# Minibinder designs against a RelE/ParE family toxin from Verrucomicrobiota

The target is a type II toxin-antitoxin system toxin of the RelE/ParE family, from Verrucomicrobiota; the sequence shown may be one domain of it.

Target sequence: MADRHPYEPVLSSKSAAFLVAISKSRQRRLIGLLYQLADNPSQIGDYSGPDDSGREVQFILVRDLLIAFWADHAVRELRIVDIEEI

Starting binder, 91 residues: SMLEVLKELRKRSLDTKEEVIKVMEELAVVLYEMAPIAPMFGILADLLEELIEKDKKGEFDEEDFKKSQRILRKIIKLAIKVAEDVQRRAQ

The two are predicted to dock like this:
Amino acid sequence: MADRHPYEPVLSSKSAAFLVAISKSRQRRLIGLLYQLADNPSQIGDYSGPDDSGREVQFILVRDLLIAFWADHAVRELRIVDIEEI
Amino acid sequence: SMLEVLKELRKRSLDTKEEVIKVMEELAVVLYEMAPIAPMFGILADLLEELIEKDKKGEFDEEDFKKSQRILRKIIKLAIKVAEDVQRRAQ
Repeated sequence: MADRHPYEPVLSSKSAAFLVAISKSRQRRLIGLLYQLADNPSQIGDYSGPDDSGREVQFILVRDLLIAFWADHAVRELRIVDIEEI
Repeated sequence: SMLEVLKELRKRSLDTKEEVIKVMEELAVVLYEMAPIAPMFGILADLLEELIEKDKKGEFDEEDFKKSQRILRKIIKLAIKVAEDVQRRAQ
């Protein structure tokens, strides 16, 4: 099964609020990026380490956005924990 | 240590431009030292240097000030988290 079921990006409430607050042009680019990340769910970010709950989370800095995510392989979701503008 | 410096920076007041610029200058040094741990810290240090340069040119406005207050808290928090994670892993 070389082409597994695609992962779906799933936004936390905080991340969803960030997404709806930015311009439509930035929304389109961010949505594209989130699906791009979901296409490679096991990727290692710029840094990985535990969040407040002890879960290993990947951090990736893309331009002015710091995106925190982890892959939930059991349900094939890429969980977007946080998106912050730096 | 990097962690001691970062925790001191976290306590700093960010109420004035002078305070913000001073914290950015000191933080950028620590972030460059952290770049071998995670390259994103080099990028974040560069961001701070850009803001410091705007101040030197007299171009640091109220929006830059508010942005700096916000991002400094975020960057310091992240840097402390990473420094503590690294310290724990070295045991």

The structures and the binding outcomes described here were all computed by structure prediction; none was measured in an experiment.

## Leu47Lys

The first design replaced Leu47, on the binder's helix 3, with lysine. Predicted binding was much stronger, and the swap was carried forward. Leu47 had made only marginal contact with the target's Ile86. Lys47 instead formed a salt bridge with the target's Asp64 and hydrogen-bonded to the backbone of its Arg63. The likely reason is charge: a positive side chain suits a spot beside an aspartate better than a greasy one with little to rest against.

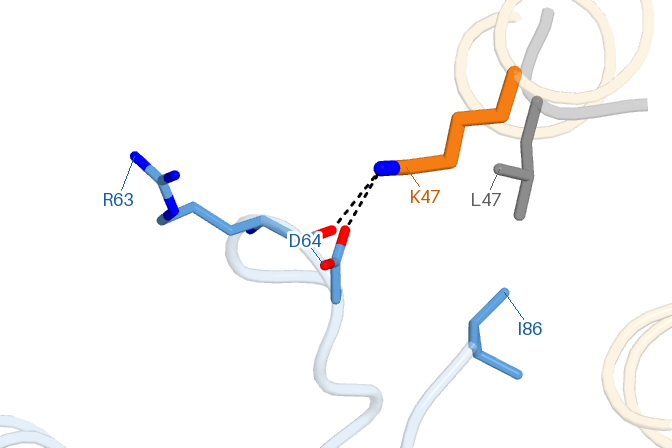
Close-up of Leu47Lys, with the old side chain in gray, the new one in orange and target residues Arg63, Asp64 and Ile86 in blue. Only one of the repeated predictions is pictured each time, with dashes for its possible hydrogen bonds; some don't hold up in repeat predictions, and the text doesn't count them.

## Asp85Arg/Arg89Phe

Two positions near the end of helix 4 were changed together, Asp85 to arginine and Arg89 to phenylalanine. Predicted binding was much weaker, so neither swap was kept. Asp85 had hydrogen-bonded to the target's Tyr47, while Arg89 had paired with Glu56 and hydrogen-bonded to the backbone of Ser48. In the new model Arg85 took over the salt bridge with Glu56, but Phe89 found no lasting contact. Binder residues Lys77 and Lys81 both gained salt bridges with the target's Asp52, yet these did not make up the difference. An uncharged ring probably could not replace what Arg89 had done, though the pair leaves each swap's share unknown.

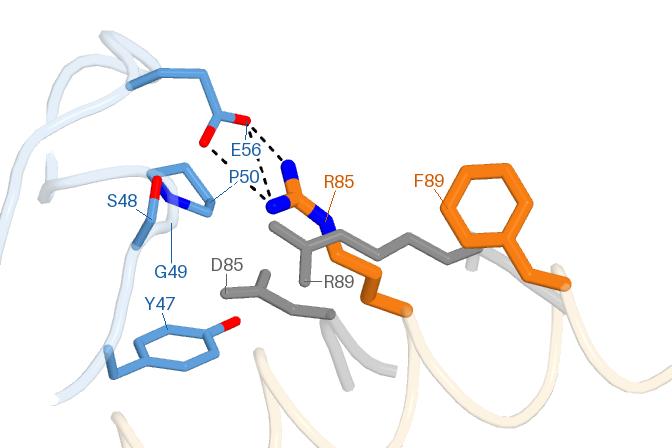
Close-up of Asp85Arg/Arg89Phe with target residues Tyr47, Ser48, Gly49, Pro50 and Glu56.

## Ile37Ala

On helix 2, Ile37 was cut back to alanine. Predicted binding was much weaker than for the best design so far, which remained the one with Lys47 alone. Ile37 had rested against the target's Tyr47; Ala37 did not reach it in any consistent way. The simplest inference is size, since alanine has too little side chain to cover the tyrosine.

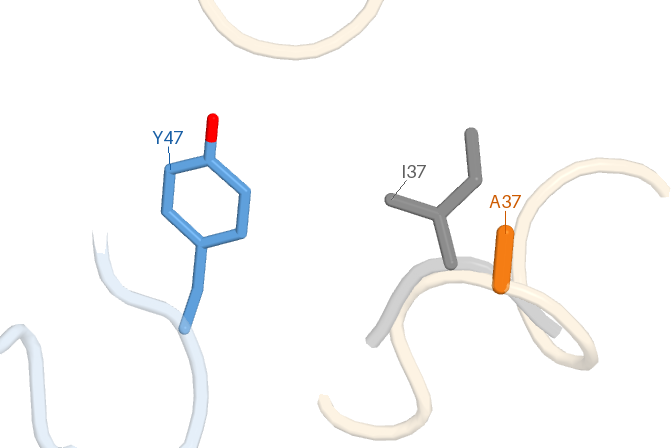
Close-up of Ile37Ala with target residue Tyr47.

## Ala38Ser

The next design changed Ala38, in the loop just before helix 3, to serine. Predicted binding was stronger, and Ser38 joined Lys47 in the best design so far. Alanine had only touched the target's Tyr47, whereas the serine side chain hydrogen-bonded to the backbone of Asp46. A small polar group appears to suit this spot because it can satisfy the exposed backbone there. Other contacts shifted too: the binder's Lys74 gained a salt bridge with Glu84, and its Leu78 moved from the target's Leu66 to Phe59.

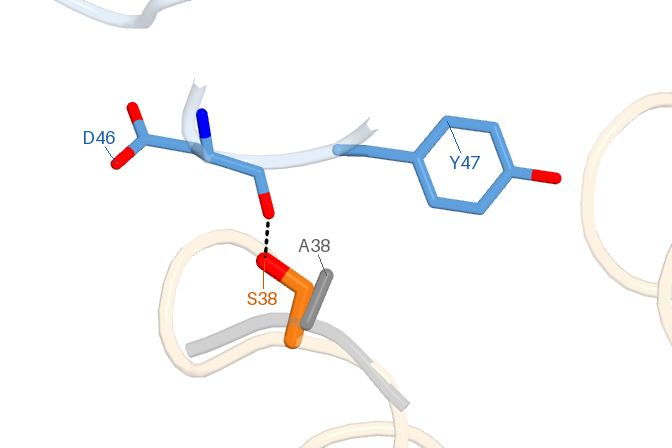
Close-up of Ala38Ser with target residues Asp46 and Tyr47.

## Val82Met/Asp85Tyr

Helix 4 was altered at two places, Val82 to methionine and Asp85 to tyrosine. Predicted binding was much weaker, and both original residues stayed. Val82 had packed against the target's Tyr47, and Asp85 had hydrogen-bonded to that same tyrosine. Neither new side chain could be placed reliably in the model, so its contacts do not explain the result. Both replacements are larger than the residues they displaced, and crowding is possible, but the pair cannot show which one mattered more.

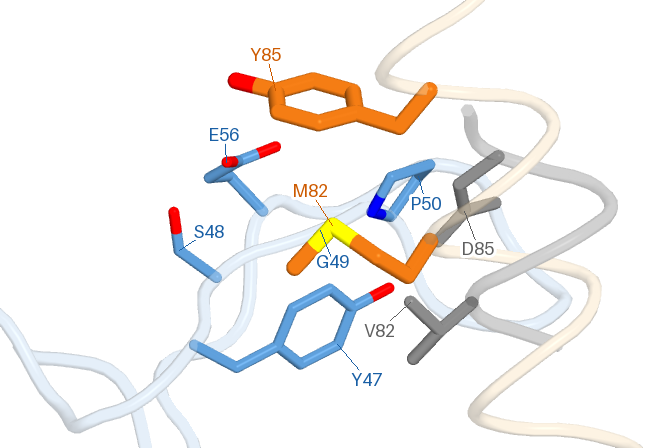
Close-up of Val82Met/Asp85Tyr with target residues Tyr47, Ser48, Gly49, Pro50 and Glu56.

## Leu44Met

Leu44, on helix 3, was replaced by methionine. Predicted binding was essentially unchanged, and the design was not carried forward. Both side chains packed against the target's Leu61, and the binder's Met40 picked up an additional contact with Tyr47. Leucine and methionine are both hydrophobic and similar in size, which probably explains why the exchange made so little difference.

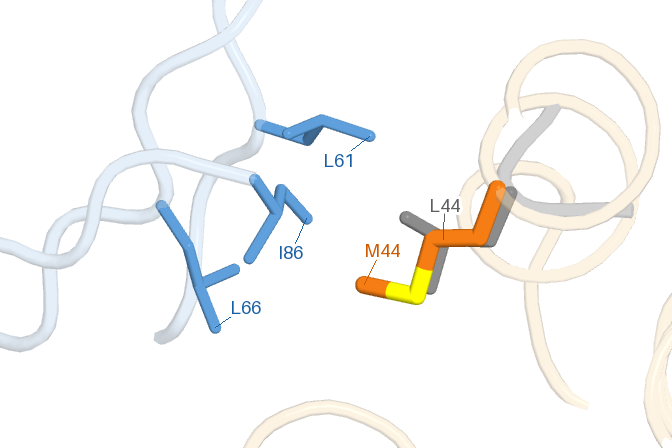
Close-up of Leu44Met with target residues Leu61, Leu66 and Ile86.

## Ile43Val/Lys47Leu

This design trimmed Ile43 to valine and returned position 47 to its original leucine, both on helix 3. Predicted binding was weaker, and the best design so far kept Ile43 and Lys47. Val43 still packed against the target's Leu61, as isoleucine had. Leu47 lost the salt bridge with Asp64 and the hydrogen bond to the backbone of Arg63, and was left grazing Ile86. Loss of the lysine's charge is the likelier cause, given that Leu47Lys on its own had strengthened predicted binding, although a small cost from valine cannot be excluded.

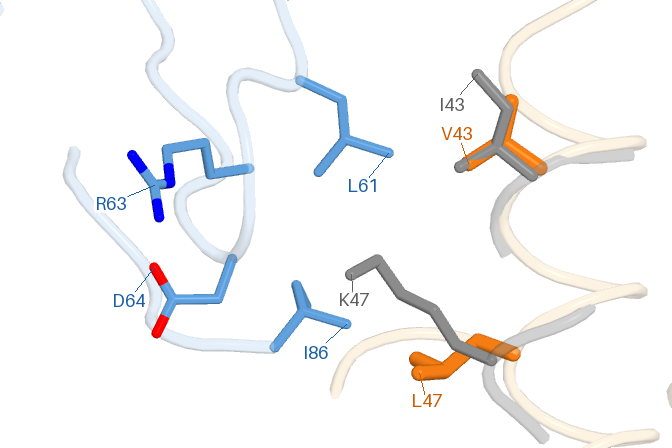
Close-up of Ile43Val/Lys47Leu with target residues Leu61, Arg63, Asp64 and Ile86.

## Met40Phe

Met40, at the start of helix 3, was changed to phenylalanine. Predicted binding was much weaker, and methionine stayed. Phe40 actually touched more of the target than Met40 had, reaching Tyr47, Phe59 and Leu66 as well as Asp46. Meanwhile, three neighboring binder residues lost their packing: Ile37 on Tyr47, and Ile43 and Leu44 on Leu61. The bulky, rigid ring probably displaced its neighbors, so that contacts gained at one position were paid for at several others.

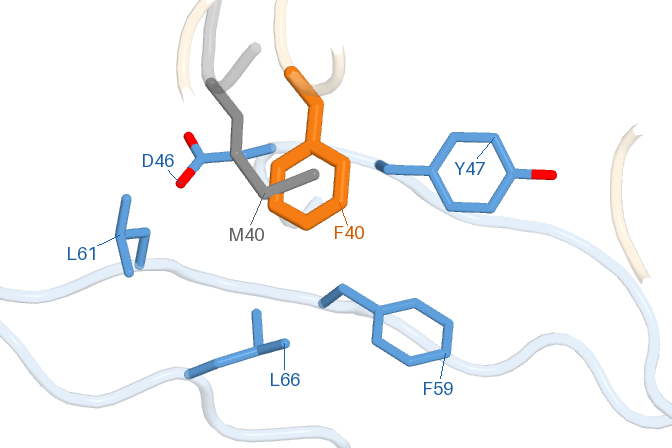
Close-up of Met40Phe with target residues Asp46, Tyr47, Phe59, Leu61 and Leu66.

## Leu78Phe/Lys81Met

Two helix 4 residues were changed at once, Leu78 to phenylalanine and Lys81 to methionine. Predicted binding was stronger, and both swaps were carried forward with Ser38 and Lys47. Leu78 had packed on the target's Phe59; Phe78 covered both Phe59 and Leu66. Lys81 gave up a hydrogen bond to the backbone of Pro50, but Met81 packed on Pro50 and Phe59. Larger or uncharged hydrophobic side chains plausibly suit this greasy patch, though the pair does not reveal how much each one contributed.

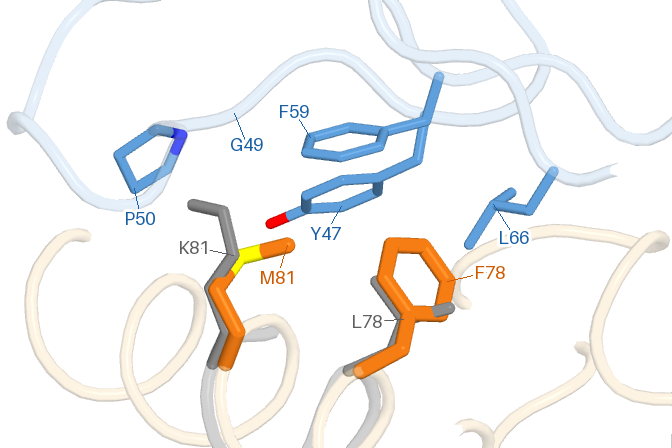
Close-up of Leu78Phe/Lys81Met with target residues Tyr47, Gly49, Pro50, Phe59 and Leu66.

## Arg89Leu

Arg89, near the end of helix 4, was replaced by leucine. Predicted binding was weaker, so arginine was retained. Arg89 had formed a salt bridge with the target's Glu56 and a hydrogen bond to the backbone of Ser48. Leu89 made no stable contact at all. Leucine has neither charge nor hydrogen-bonding ability in its side chain, which is probably why it could not stand in here.

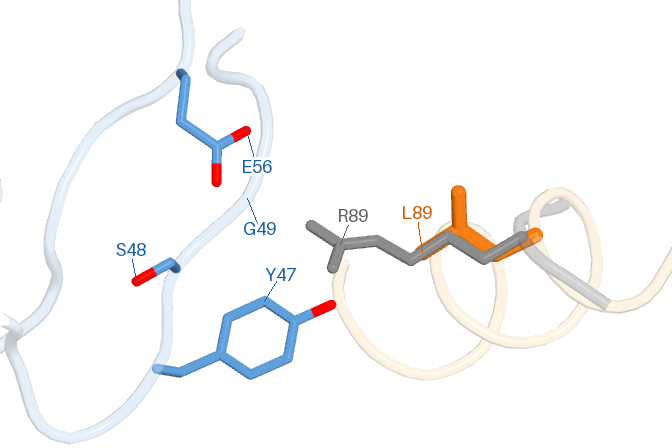
Close-up of Arg89Leu with target residues Tyr47, Ser48, Gly49 and Glu56.

## Lys47Phe

Position 47 was tried again, this time with phenylalanine in place of lysine. Predicted binding was much weaker, and Lys47 stayed. The lysine's salt bridge with Asp64 and its hydrogen bond to the backbone of Arg63 were no longer available. The ring's own position was too uncertain in the model to say what it touched. An uncharged aromatic side chain cannot pair with the aspartate, which probably accounts for at least part of the drop.

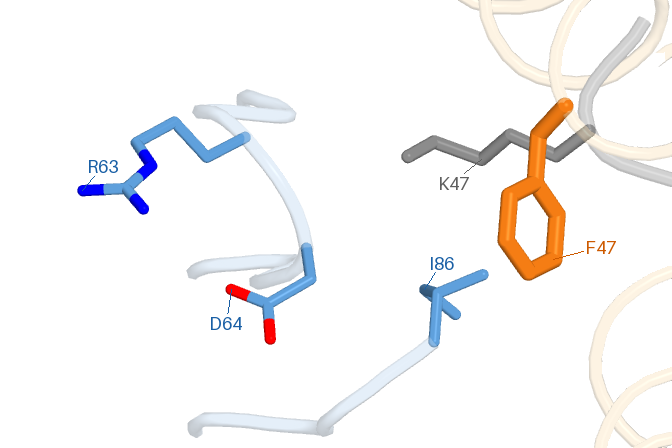
Close-up of Lys47Phe with target residues Arg63, Asp64 and Ile86.

## Ser38Gly

In the loop before helix 3, Ser38 was reduced to glycine. Predicted binding was weaker, and serine was kept. Ser38 had hydrogen-bonded to the backbone of the target's Asp46, while Gly38 held no consistent contact. Glycine has no side chain with which to make that bond, the most direct explanation for the loss.

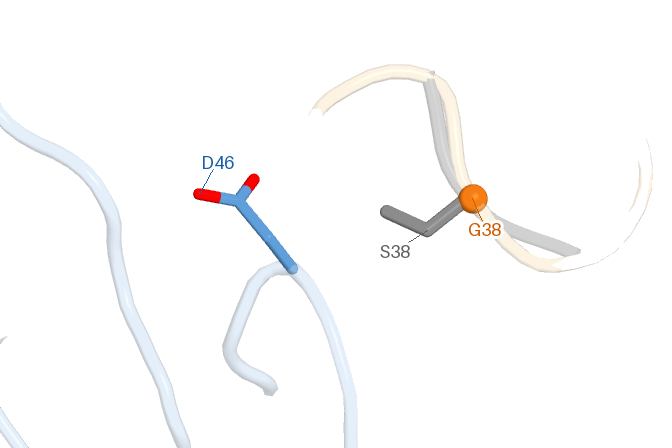
Close-up of Ser38Gly with target residue Asp46.

## Lys74Asp

Lys74, in the middle of the helix 4 contact surface, was changed to aspartate. Predicted binding was much weaker, and the lysine remained. Lys74 had made a salt bridge with the target's Glu84, hydrogen-bonded to the backbone of Glu85 and packed against Ile86. Asp74 still lay against Glu84, but now with two negative charges close together. Repulsion in place of attraction is the likely reason.

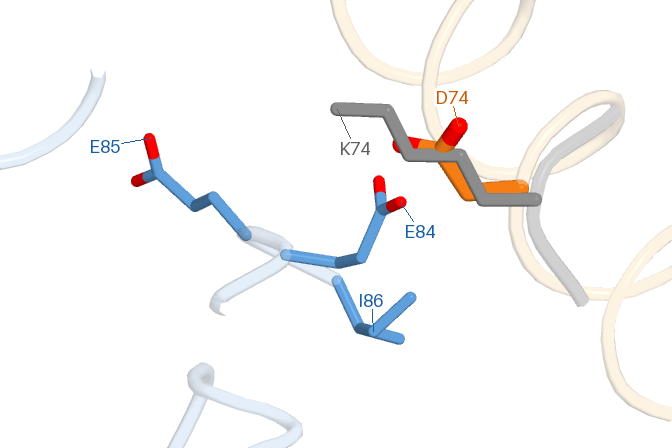
Close-up of Lys74Asp with target residues Glu84, Glu85 and Ile86.

## Asp85Ala

Asp85 was changed alone, to alanine. Predicted binding was weaker, and aspartate was retained. Asp85 had hydrogen-bonded to the target's Tyr47 and packed on Pro50; Ala85 only brushed Tyr47. Alanine's short, nonpolar side chain cannot form the hydrogen bond, which probably explains the decline.

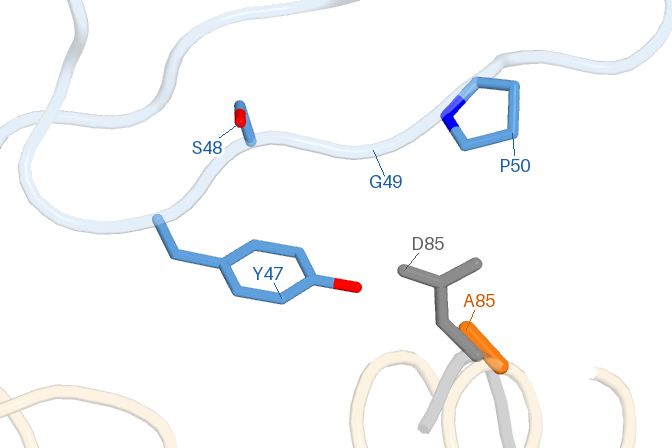
Close-up of Asp85Ala with target residues Tyr47, Ser48, Gly49 and Pro50.

## Lys74Tyr/Phe78Leu

This helix 4 design combined Lys74 to tyrosine with a return of position 78 to leucine. Predicted binding was weaker, and neither swap was adopted. Tyr74 gained a hydrogen bond to the target's Asp82 and packed on Leu66 and Glu84, but the lysine's salt bridge with Glu84 and its contact with Ile86 were gone. Leu78 kept Phe59 and lost Leu66. The binder's Arg70 took up a salt bridge with Glu84, without restoring the predicted strength. Losing the positive charge at 74 and the larger ring at 78 may both have hurt; the design cannot separate them.

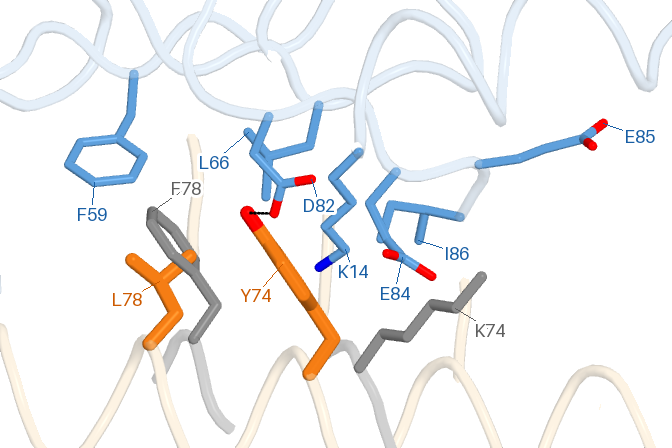
Close-up of Lys74Tyr/Phe78Leu with target residues Lys14, Phe59, Leu66, Asp82, Glu84, Glu85 and Ile86.

## Phe78Asp

Phe78 was replaced by aspartate. Predicted binding was much weaker, and phenylalanine stayed. Asp78 hydrogen-bonded to the target's Tyr47 and still touched Phe59, but contact with Leu66 disappeared. Elsewhere, the binder's Ile43 and Leu44 came away from Leu61, and Ile37 from Tyr47. A charged side chain is probably a poor fit among hydrophobic residues, even with a new hydrogen bond.

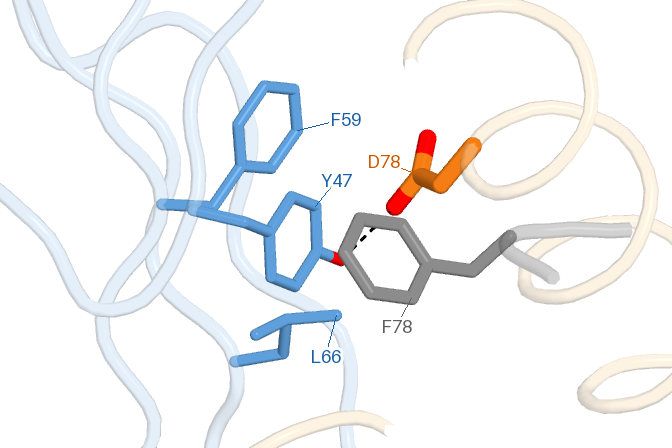
Close-up of Phe78Asp with target residues Tyr47, Phe59 and Leu66.

## Arg70Glu

Arg70, toward the start of the helix 4 contact surface, was changed to glutamate. Predicted binding was weaker, and arginine was kept. Arg70 had hydrogen-bonded to the backbone of the target's Glu85; Glu70 made no dependable contact. This end of the target carries Glu84 and Glu85, so a negative side chain was probably unwelcome.

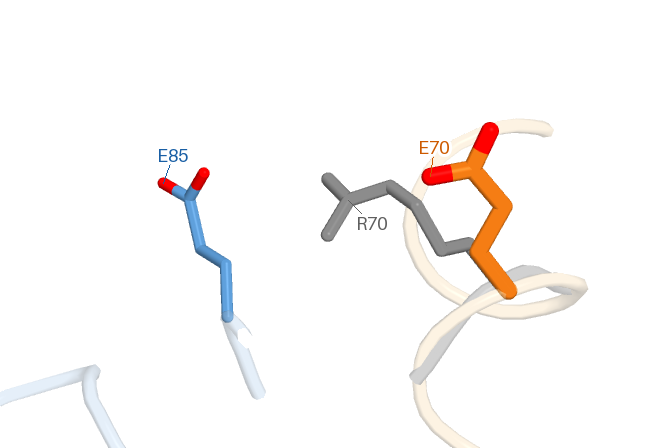
Close-up of Arg70Glu with target residue Glu85.

## The best design overall

The best design overall carried Ala38Ser, Leu47Lys, Leu78Phe and Lys81Met, and its predicted binding was much stronger than that of the starting binder.

Final binder sequence: SMLEVLKELRKRSLDTKEEVIKVMEELAVVLYEMAPISPMFGILADKLEELIEKDKKGEFDEEDFKKSQRILRKIIKFAIMVAEDVQRRAQ

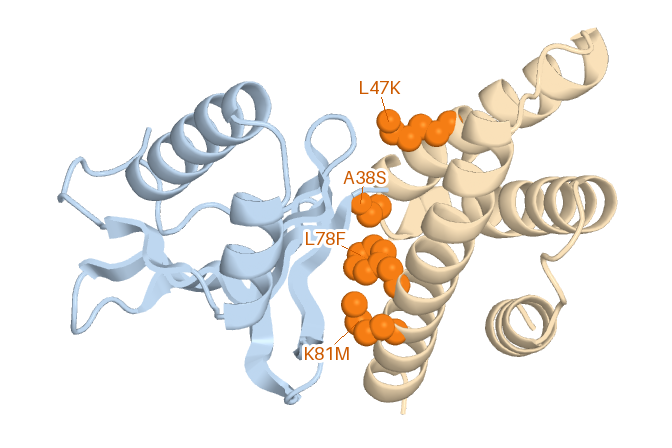
The whole final complex, with the target in pale blue, the binder in pale orange and the side chains that differ from the start as orange spheres.

## What this target wants from a binder

The predictions favor a hydrophobic core with charged and polar contacts around it. In the core, Ile37 should stay large enough to cover the target's Tyr47. Position 40 favors methionine over phenylalanine, and position 44 accepts leucine or methionine against Leu61. Phenylalanine at 78 and methionine at 81 suit the patch around Phe59, Leu66 and Pro50, but their benefit was seen only jointly. Aspartate at 78 is best avoided.

Around the core, position 47 favors lysine, facing Asp64, over leucine or phenylalanine. Lys74 suits Glu84, where aspartate did badly, and Arg70 is preferred to glutamate nearby. Arg89 serves Glu56 better than leucine does. Ser38 outperformed both alanine and glycine beside the backbone of Asp46, and Asp85 outperformed alanine beside Tyr47.

Some questions stay open. Valine at 43, tyrosine at 74, methionine at 82, and arginine or tyrosine at 85 were tried only in combinations, so their individual effects are unknown. The broader caution is that a new contact did not guarantee stronger predicted binding, particularly when neighboring residues lost theirs.